Biochemist: What is the target, and where does the binder sit?

Structural biologist: It is a DUF2158 domain-containing protein from Sphingomonas, possibly just one domain of it. The binder, a nanobody, sits on a site made mostly of strands and adjoining loops. All structures and binding outcomes here are computed, not measured.

Biochemist: These are the starting sequences, each numbered sequentially, with no antibody numbering scheme.

Target: MSEFVKGDTVKLKSSGPVMTVTNVGENYGTPTVWTTWFDGQKKLEGDFPPEALEKYSKPDRSARISSF

Nanobody: EVQLQASGGGLVQAGGSLRLSCAASGRTSRAAAMAWFRQAPGKEREFVTAIYLIVGGSSYTDSVKGRFTISRDNAKNTVYLEMNSLKPEDTAVYYCATVLLGGNPFSSRAESWLYWGQGTQVTVSS

Structure prediction before any mutation:
């Protein structure tokens, strides 16, 4: 069961743009998440392994204290 | 210090298919992504697709979605572009490019890509 659903806001765990999930499934048997995003006015479409993505939410720092 | 060789272009009828290859040599262990760009006569070089060598996955400009597929050869530093359902608007010189670790592999702007191959001509007749 994929943790991602169409409409989710995601980004790559390492770095990269904030993207919208457009589909979730398999590409030739391999679990795949499809996304879209804009680079300026250019619309891009991506396909990524689910393990490379994490859900993204806007930062909320008003009540948090960073720890190490 | 990375050399790129693009090949596989040619003349095809609309609706046809082609497979382009981009072989990389030199100091390729630091490559973060490889991309295809294209330039039609009188137009700016435009992003077509990229494959992400470290994070995995790929991206496409929306005009080629569903028709073009980028892939790579696990054994060598070669990427491929499978082009299906070709249209006259796909006529262009196709270039492959790479960006190393520390660069921005998610950019669609040509100036963000560091090493470039010679182009290979794709011509799609109506």
């Amino acid at each position: 069961m994929s943790e991602f659903v169409k409409g989710d806001t995601v980004k790559l765990k390492s770095s990269g743009p904030v993207m919208t999930v457009t589909n979730v499934g398999e590409n030739y048997g391999t679990p795949t998440v499809w996304t879209t995003w804009f680079d300026g006015q250019k619309k891009l479409e991506g396909d990524f392994p689910p393990e490379a993505l994490e859900k993204y939410s806007k930062p909320d720092r008003s009540a948090r204290i960073s720890s190490f | 210090e990375v050399q790129l060789q693009a090949s596989g272009g040619g003349l095809v009828q609309a609706g046809g298919s082609l497979r382009l290859s981009c072989a990389a040599s030199g100091r390729t262990s630091r490559a973060a992504a490889m991309a295809w760009f294209r330039q039609a006569p009188g137009k700016e070089r435009e992003f077509v697709t990229a494959i992400y060598l470290i994070v995995g996955g790929s991206s496409y400009t929306d005009s080629v979605k569903g028709r073009f597929t980028i892939s790579r050869d696990n054994a060598k530093n070669t990427v491929y572009l499978e082009m299906n359902s070709l249209k006259p608007e796909d006529t262009a010189v196709y270039y492959c490019a790479t960006v190393l670790l520390g660069g921005n592999p998610f950019s669609s702007r040509a100036e963000s890509w560091l090493y470039w191959g010679q182009g290979t001509q794709v011509t799609v007749s109506s």

How do they meet?

Structural biologist: The backbones of nanobody Ser58, Tyr60 and Asp62 hydrogen-bond to those of target Asp47, Glu45 and Lys43, respectively. In CDR2, Tyr52 rests on target Phe48 and Ser59 on target Trp37. In CDR3, Phe106 covers target Leu12, Gly16 and Pro17, while Ser108 hydrogen-bonds to target Asp39. This is our initial working design, and all mutations are in the nanobody.

Biochemist: The first trial combines glycine 57 to lysine, serine 58 to glutamate and phenylalanine 106 to leucine. Keep or toss?

Structural biologist: Toss; predicted binding worsens sharply, and no reliable pose emerges. Glu58 would put a negative charge beside target Asp47, and Leu106 offers less surface to target Pro17, but the effects can't be separated.

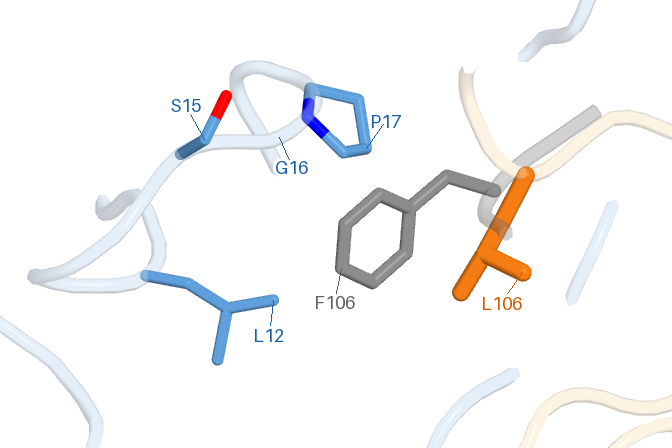
Phenylalanine 106 to leucine, overlaid on the earlier pose near target Leu12, Gly16 and Pro17, with the old side chain gray, the new one orange and the target blue. In every panel, a dashed line is a polar contact in that particular model; the text counts only contacts that most of the models share.

Biochemist: Do valine 55 to tyrosine, serine 58 to tyrosine and serine 59 to aspartate make it stickier?

Structural biologist: No, it is predicted to be far less sticky, with no convincing placement. Two large rings may crowd CDR2, and Asp59 would press a charge against target Trp37.

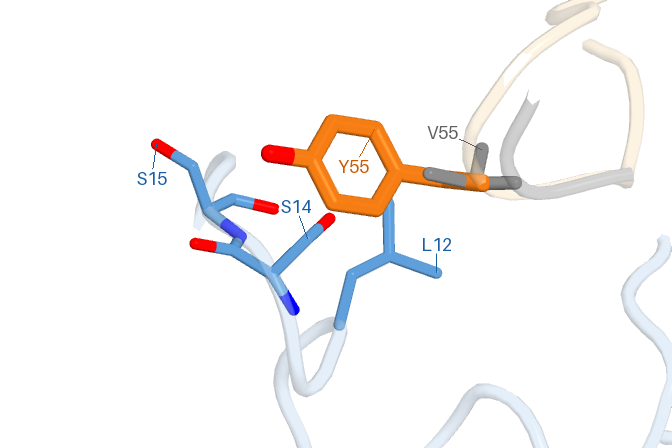
Valine 55 to tyrosine, overlaid on the earlier pose near target Leu12, Ser14 and Ser15.

Biochemist: How do tyrosine 52 to lysine and serine 58 to aspartate affect affinity?

Structural biologist: Predicted affinity falls steeply, and the pose is uncertain. Lysine replaces the ring lying on target Phe48, while aspartate may repel target Asp47, which the serine hydrogen-bonds.

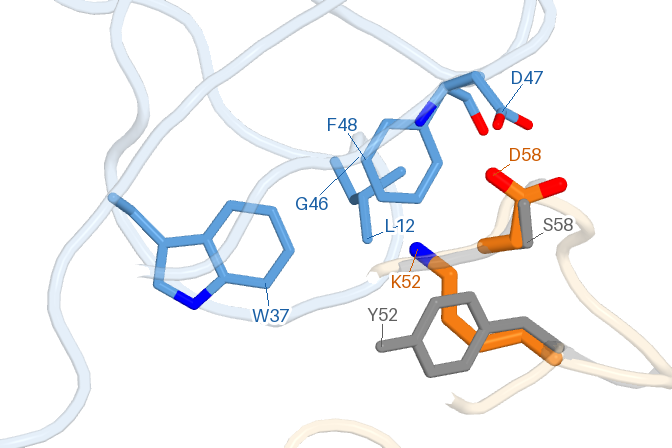
Serine 58 to aspartate and tyrosine 52 to lysine, overlaid on the earlier pose near target Asp47 and Phe48.

Biochemist: How would you classify tyrosine 52 to phenylalanine with serine 108 to threonine?

Structural biologist: Affinity-enhancing in the prediction, so this becomes the working design. Phe52 still rests on target Phe48, without the hydroxyl. Thr108 loses serine's backbone hydrogen bond to target Asp39 but keeps another to that residue, adds one to target Lys42 and meets target Leu44, plausibly through its extra methyl. Nanobody Phe106 also gains contact with target Trp37 and Phe48. Either mutation could be responsible.

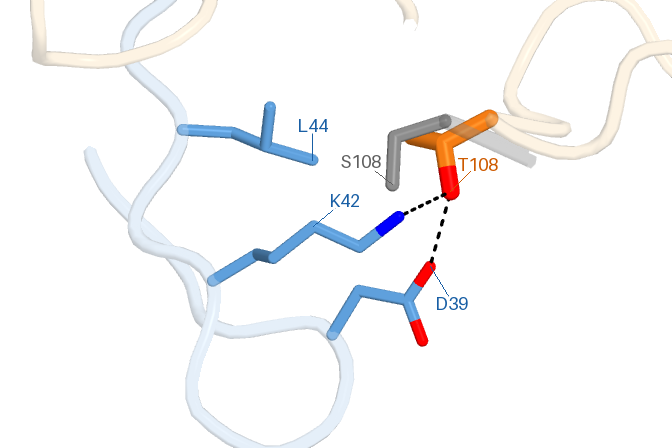
Serine 108 to threonine beside target Asp39, Lys42 and Leu44.

Biochemist: Do serine 59 to tyrosine and threonine 108 to asparagine bring stronger binding than the working design's?

Structural biologist: No, modelled binding weakens greatly. Tyr59 stays on target Trp37 and reaches target Leu44. Asn108 holds target Asp39 but loses Lys42 and Leu44. That loss may matter, though the contacts hardly explain so large a drop.

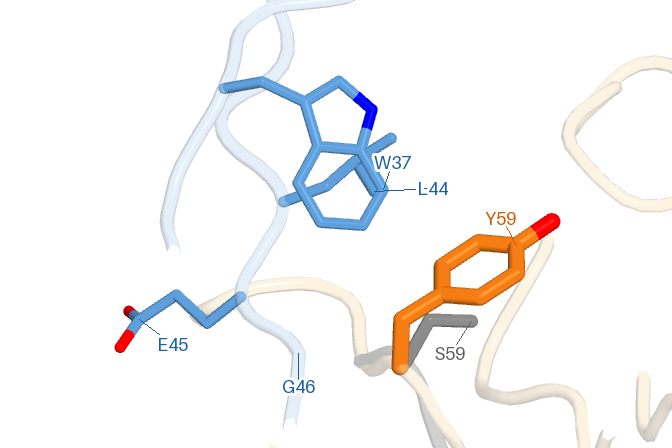
Serine 59 to tyrosine beside target Trp37 and Leu44.

Biochemist: Phenylalanine 52 to valine, glycine 57 to leucine and phenylalanine 106 to tyrosine: keep or toss?

Structural biologist: Toss; predicted binding is much worse, without a dependable pose. Valine has less reach toward target Phe48, leucine adds bulk where glycine skims the target, and tyrosine brings a hydroxyl to a largely nonpolar patch. Any could contribute.

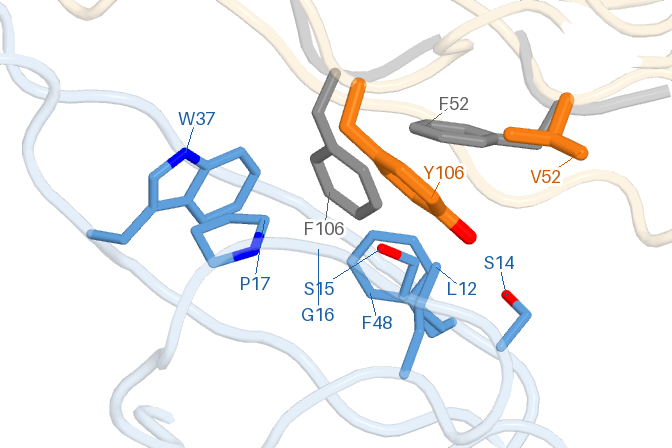
Phenylalanine 106 to tyrosine and phenylalanine 52 to valine, overlaid on the earlier pose near target Leu12, Pro17, Trp37 and Phe48.

Biochemist: Is it stickier with phenylalanine 52 to aspartate, serine 58 to threonine and phenylalanine 106 to leucine?

Structural biologist: No, far less sticky by prediction, and it can't be placed confidently. Both rings touching target Phe48 go, and burying aspartate there is probably costly. Threonine also adds a branch beside the backbone pairing with target Asp47.

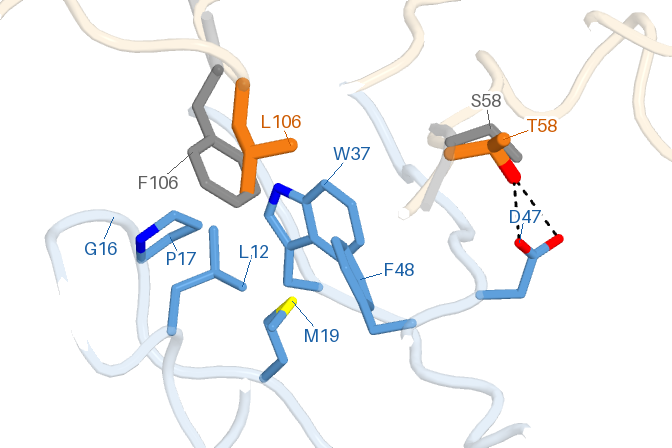
Phenylalanine 106 to leucine and serine 58 to threonine near target Pro17, Trp37, Asp47 and Phe48.

Biochemist: What is the effect of phenylalanine 52 to leucine, serine 59 to threonine and phenylalanine 106 to methionine?

Structural biologist: Predicted affinity increases, and all three enter the working design. Thr59 touches target Phe48 as well as Trp37. Met106 keeps target Leu12, Pro17, Trp37 and Phe48, giving up Gly16, while Leu52 only grazes target Leu12 and Phe48. Nanobody Ser58 keeps just its backbone pairing with target Asp47, and Thr108 loses its bond to target Lys42. Perhaps flexible methionine and threonine's methyl fit the nonpolar patch well enough to outweigh those losses, but no mutation is isolated.

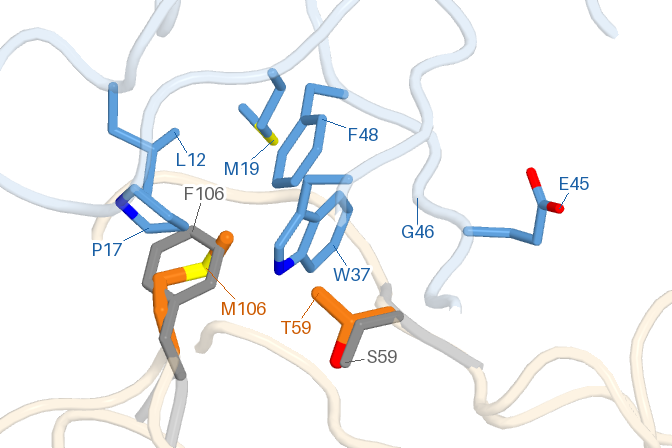
Phenylalanine 106 to methionine and serine 59 to threonine beside target Leu12, Pro17, Trp37 and Phe48.

Biochemist: Which class does valine 55 to serine with threonine 108 to lysine fall in?

Structural biologist: Strongly affinity-reducing, as computed, with no trustworthy pose. Val55 makes only glancing contact, including with target Pro49. Lysine might seem to suit target Asp39, but may be too long to reproduce threonine's fit between Asp39 and Leu44.

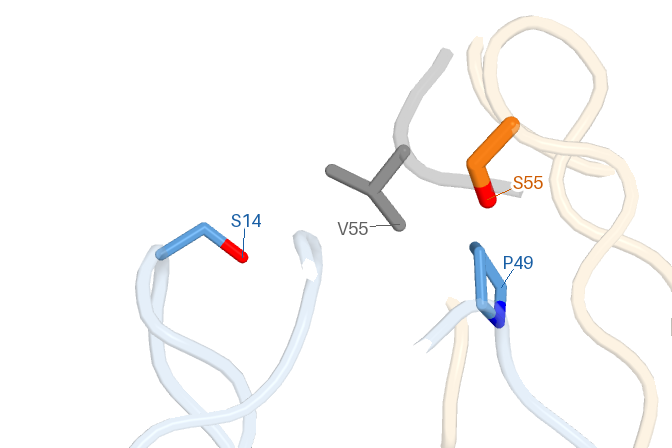
Valine 55 to serine, overlaid on the earlier pose near target Ser14 and Pro49.

Biochemist: Do glycine 56 to phenylalanine and serine 58 to tryptophan strengthen binding?

Structural biologist: No, predicted binding is far weaker, and the placement is unresolved. Gly56 brushes target Phe48 and Pro49, and Ser58 pairs with target Asp47. Two big rings could distort this stretch of CDR2.

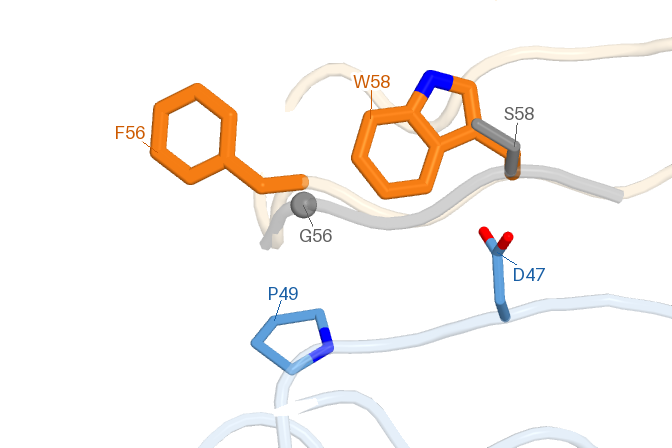
Serine 58 to tryptophan and glycine 56 to phenylalanine near target Asp47 and Pro49.

Biochemist: Keep or toss glycine 56 to arginine with glycine 57 to arginine?

Structural biologist: Toss; modelled binding drops heavily, leaving no credible pose. Target Asp47 is nearby, but any attraction may be outweighed by crowding, or by losing backbone angles that glycine adopts easily.

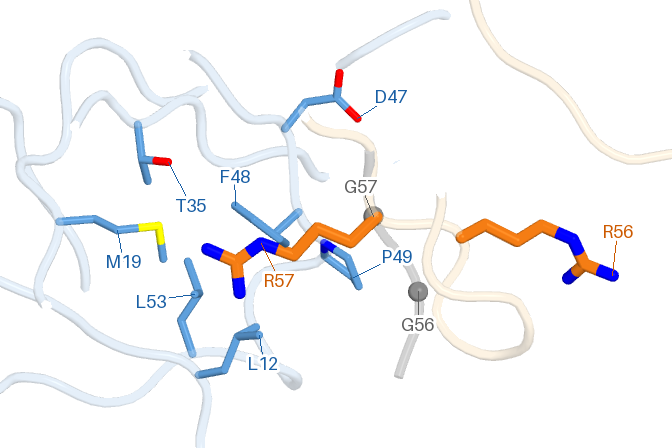
Glycine 57 to arginine and glycine 56 to arginine, overlaid on the earlier pose near target Asp47, Phe48 and Pro49.

Biochemist: Do leucine 52 to valine and glycine 56 to arginine make it stickier?

Structural biologist: No, it is predicted to be less sticky, though a pose survives. Val52 loses the light touch on target Leu12, and both Arg56 and nanobody Thr59 lose target Phe48. Nanobody Val55 settles onto target Ala52, apparently without compensating. Since Arg56 is accommodated here, Arg57 may be the greater problem in the previous trial.

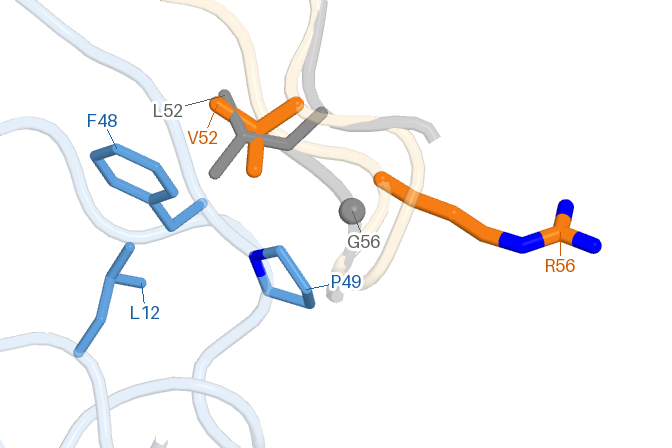
Glycine 56 to arginine and leucine 52 to valine beside target Leu12, Phe48 and Pro49.

Biochemist: How does affinity respond to leucine 52 to phenylalanine, glycine 56 to lysine and methionine 106 to glutamine?

Structural biologist: Computed affinity decreases greatly, with no settled pose. Phe52 is tolerated earlier, so suspicion falls on the others. Glutamine is about methionine's size, but puts a polar amide against target Leu12, Trp37 and Phe48.

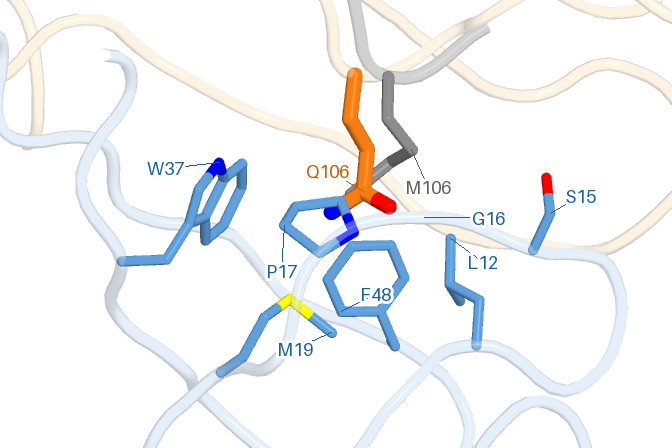
Methionine 106 to glutamine near target Leu12, Pro17, Trp37 and Phe48.

Biochemist: How do you classify glycine 57 to glutamine with threonine 59 to leucine?

Structural biologist: Markedly affinity-reducing in the prediction, and the docking is uncertain. Glutamine may crowd target Asp47 through Pro49. Leucine suits target Trp37 and Phe48 chemically, but may not fit where the smaller threonine does.

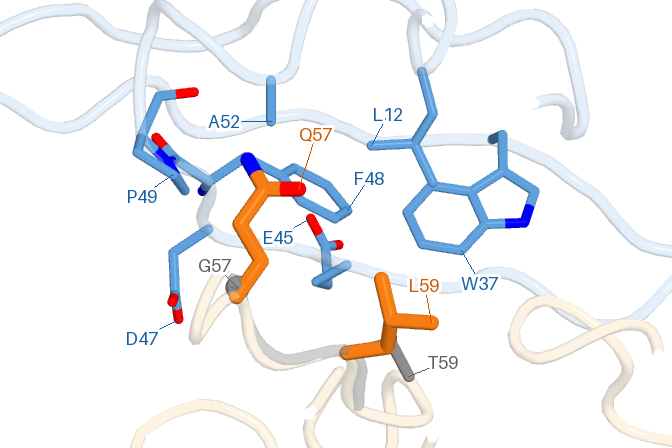
Threonine 59 to leucine and glycine 57 to glutamine, overlaid on the earlier pose near target Trp37, Asp47, Phe48 and Pro49.

Biochemist: Do leucine 52 to glutamate, valine 55 to alanine and serine 58 to alanine give stronger binding?

Structural biologist: No, expected binding is much weaker, and no firm pose appears. Alanine could in principle keep the backbone bond to target Asp47, so the likelier culprit is glutamate's charge beside target Leu12 and Phe48.

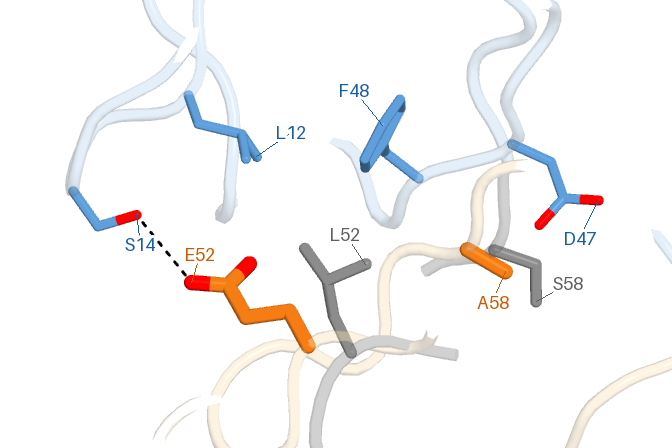
Serine 58 to alanine and leucine 52 to glutamate near target Leu12, Asp47 and Phe48.

Biochemist: Glycine 56 to isoleucine and glycine 57 to isoleucine: keep or toss?

Structural biologist: Toss; predicted binding is far poorer, with the placement in doubt. Both glycines lie close to target Phe48 and Pro49. Nonpolar replacements fail here as charged ones do, suggesting a problem of space or loop shape.

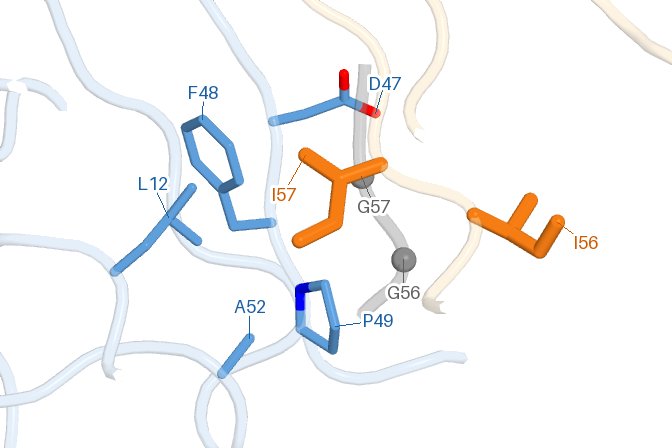
Glycine 57 to isoleucine and glycine 56 to isoleucine near target Asp47, Phe48 and Pro49.

Biochemist: Is it stickier with serine 58 to asparagine and methionine 106 to tryptophan?

Structural biologist: No, less sticky in the model. Asn58 keeps the backbone pairing with target Asp47 and adds a hydrogen bond and packing there. Trp106 retains methionine's partners and adds target Gly16 and Met19. The contacts don't explain the decline; touching more need not mean fitting better.

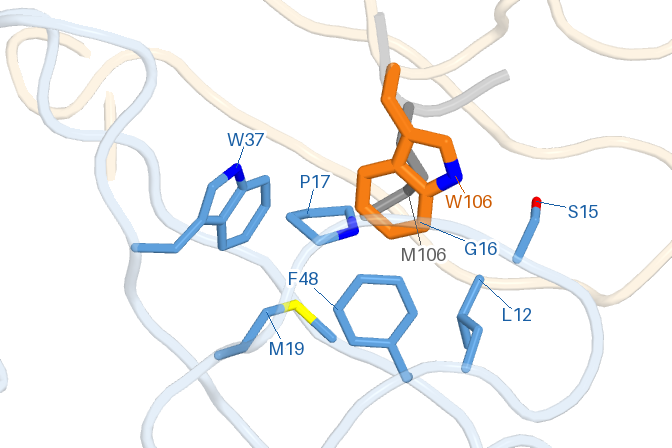
Methionine 106 to tryptophan beside target Leu12, Gly16, Pro17, Met19, Trp37 and Phe48.

Biochemist: What do valine 55 to isoleucine, threonine 59 to serine and methionine 106 to phenylalanine do to affinity?

Structural biologist: Predicted affinity falls sharply. Ile55 now leans on target Ala52, but Ser59 loses target Phe48, and Phe106 gains target Gly16 while losing Trp37. Two of these undo accepted mutations, which supports Thr59 and Met106 as a pair, although Ile55 could share the blame.

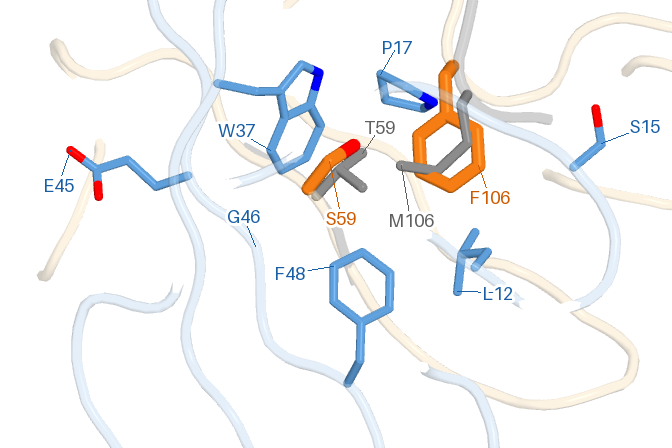
Methionine 106 to phenylalanine and threonine 59 to serine beside target Leu12, Pro17, Trp37 and Phe48.

Biochemist: How would you class leucine 52 to alanine, glycine 57 to phenylalanine and threonine 108 to arginine?

Structural biologist: Strongly affinity-reducing by prediction, with no reliable pose. Alanine withdraws from target Leu12 and Phe48, phenylalanine may crowd the loop, and arginine may overshoot threonine's place at target Asp39 and Leu44.

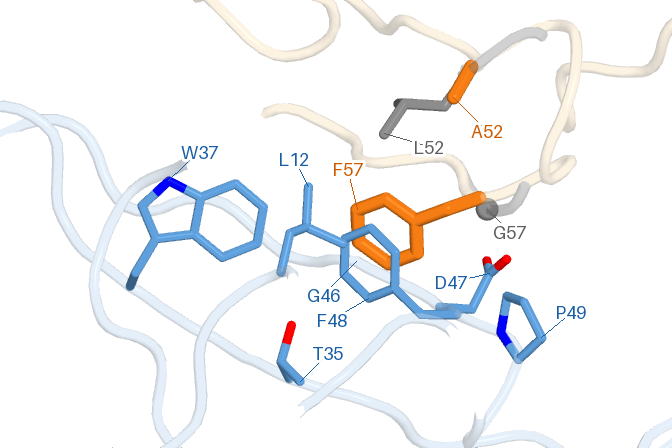
Glycine 57 to phenylalanine and leucine 52 to alanine, overlaid on the earlier pose near target Leu12, Asp47, Phe48 and Pro49.

Biochemist: Which design is best overall?

Structural biologist: The working design, carrying tyrosine 52 to leucine, serine 59 to threonine, phenylalanine 106 to methionine and serine 108 to threonine. Its predicted binding is far better than the start's, though confidence in the interface is only moderate.

Final nanobody: EVQLQASGGGLVQAGGSLRLSCAASGRTSRAAAMAWFRQAPGKEREFVTAILLIVGGSTYTDSVKGRFTISRDNAKNTVYLEMNSLKPEDTAVYYCATVLLGGNPMSTRAESWLYWGQGTQVTVSS

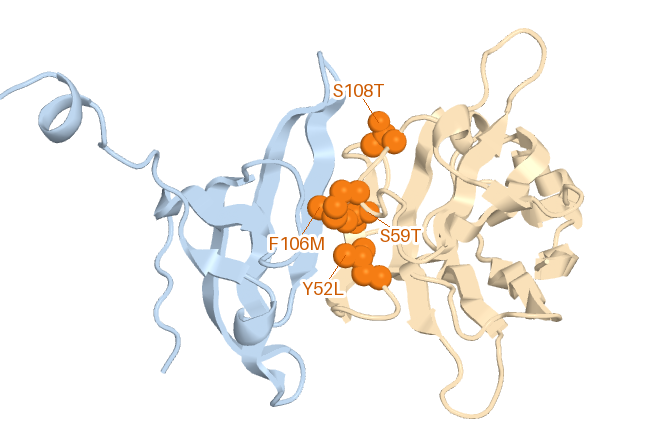
The final complex, with the target pale blue, the nanobody pale orange and side chains that differ from the start as orange spheres.

Biochemist: So what does this target want from a binder?

Structural biologist: The predictions favor backbone pairing from nanobody Ser58, Tyr60 and Asp62 to target Asp47, Glu45 and Lys43, with framework Phe47 resting on target Leu44. They favor moderately sized side chains around the target's nonpolar patch: Met106 against Leu12, Pro17, Trp37 and Phe48, Thr59 against Trp37 and Phe48, and Leu52 at the edge. At nanobody position 108, threonine both hydrogen-bonds to target Asp39 and touches Leu44.

They disfavor charge at nanobody position 52, polar groups at 106, long basic residues at 108, acids or large rings at 58, and replacing Gly56 or especially Gly57. Because every trial combines mutations, each single-position preference remains an inference.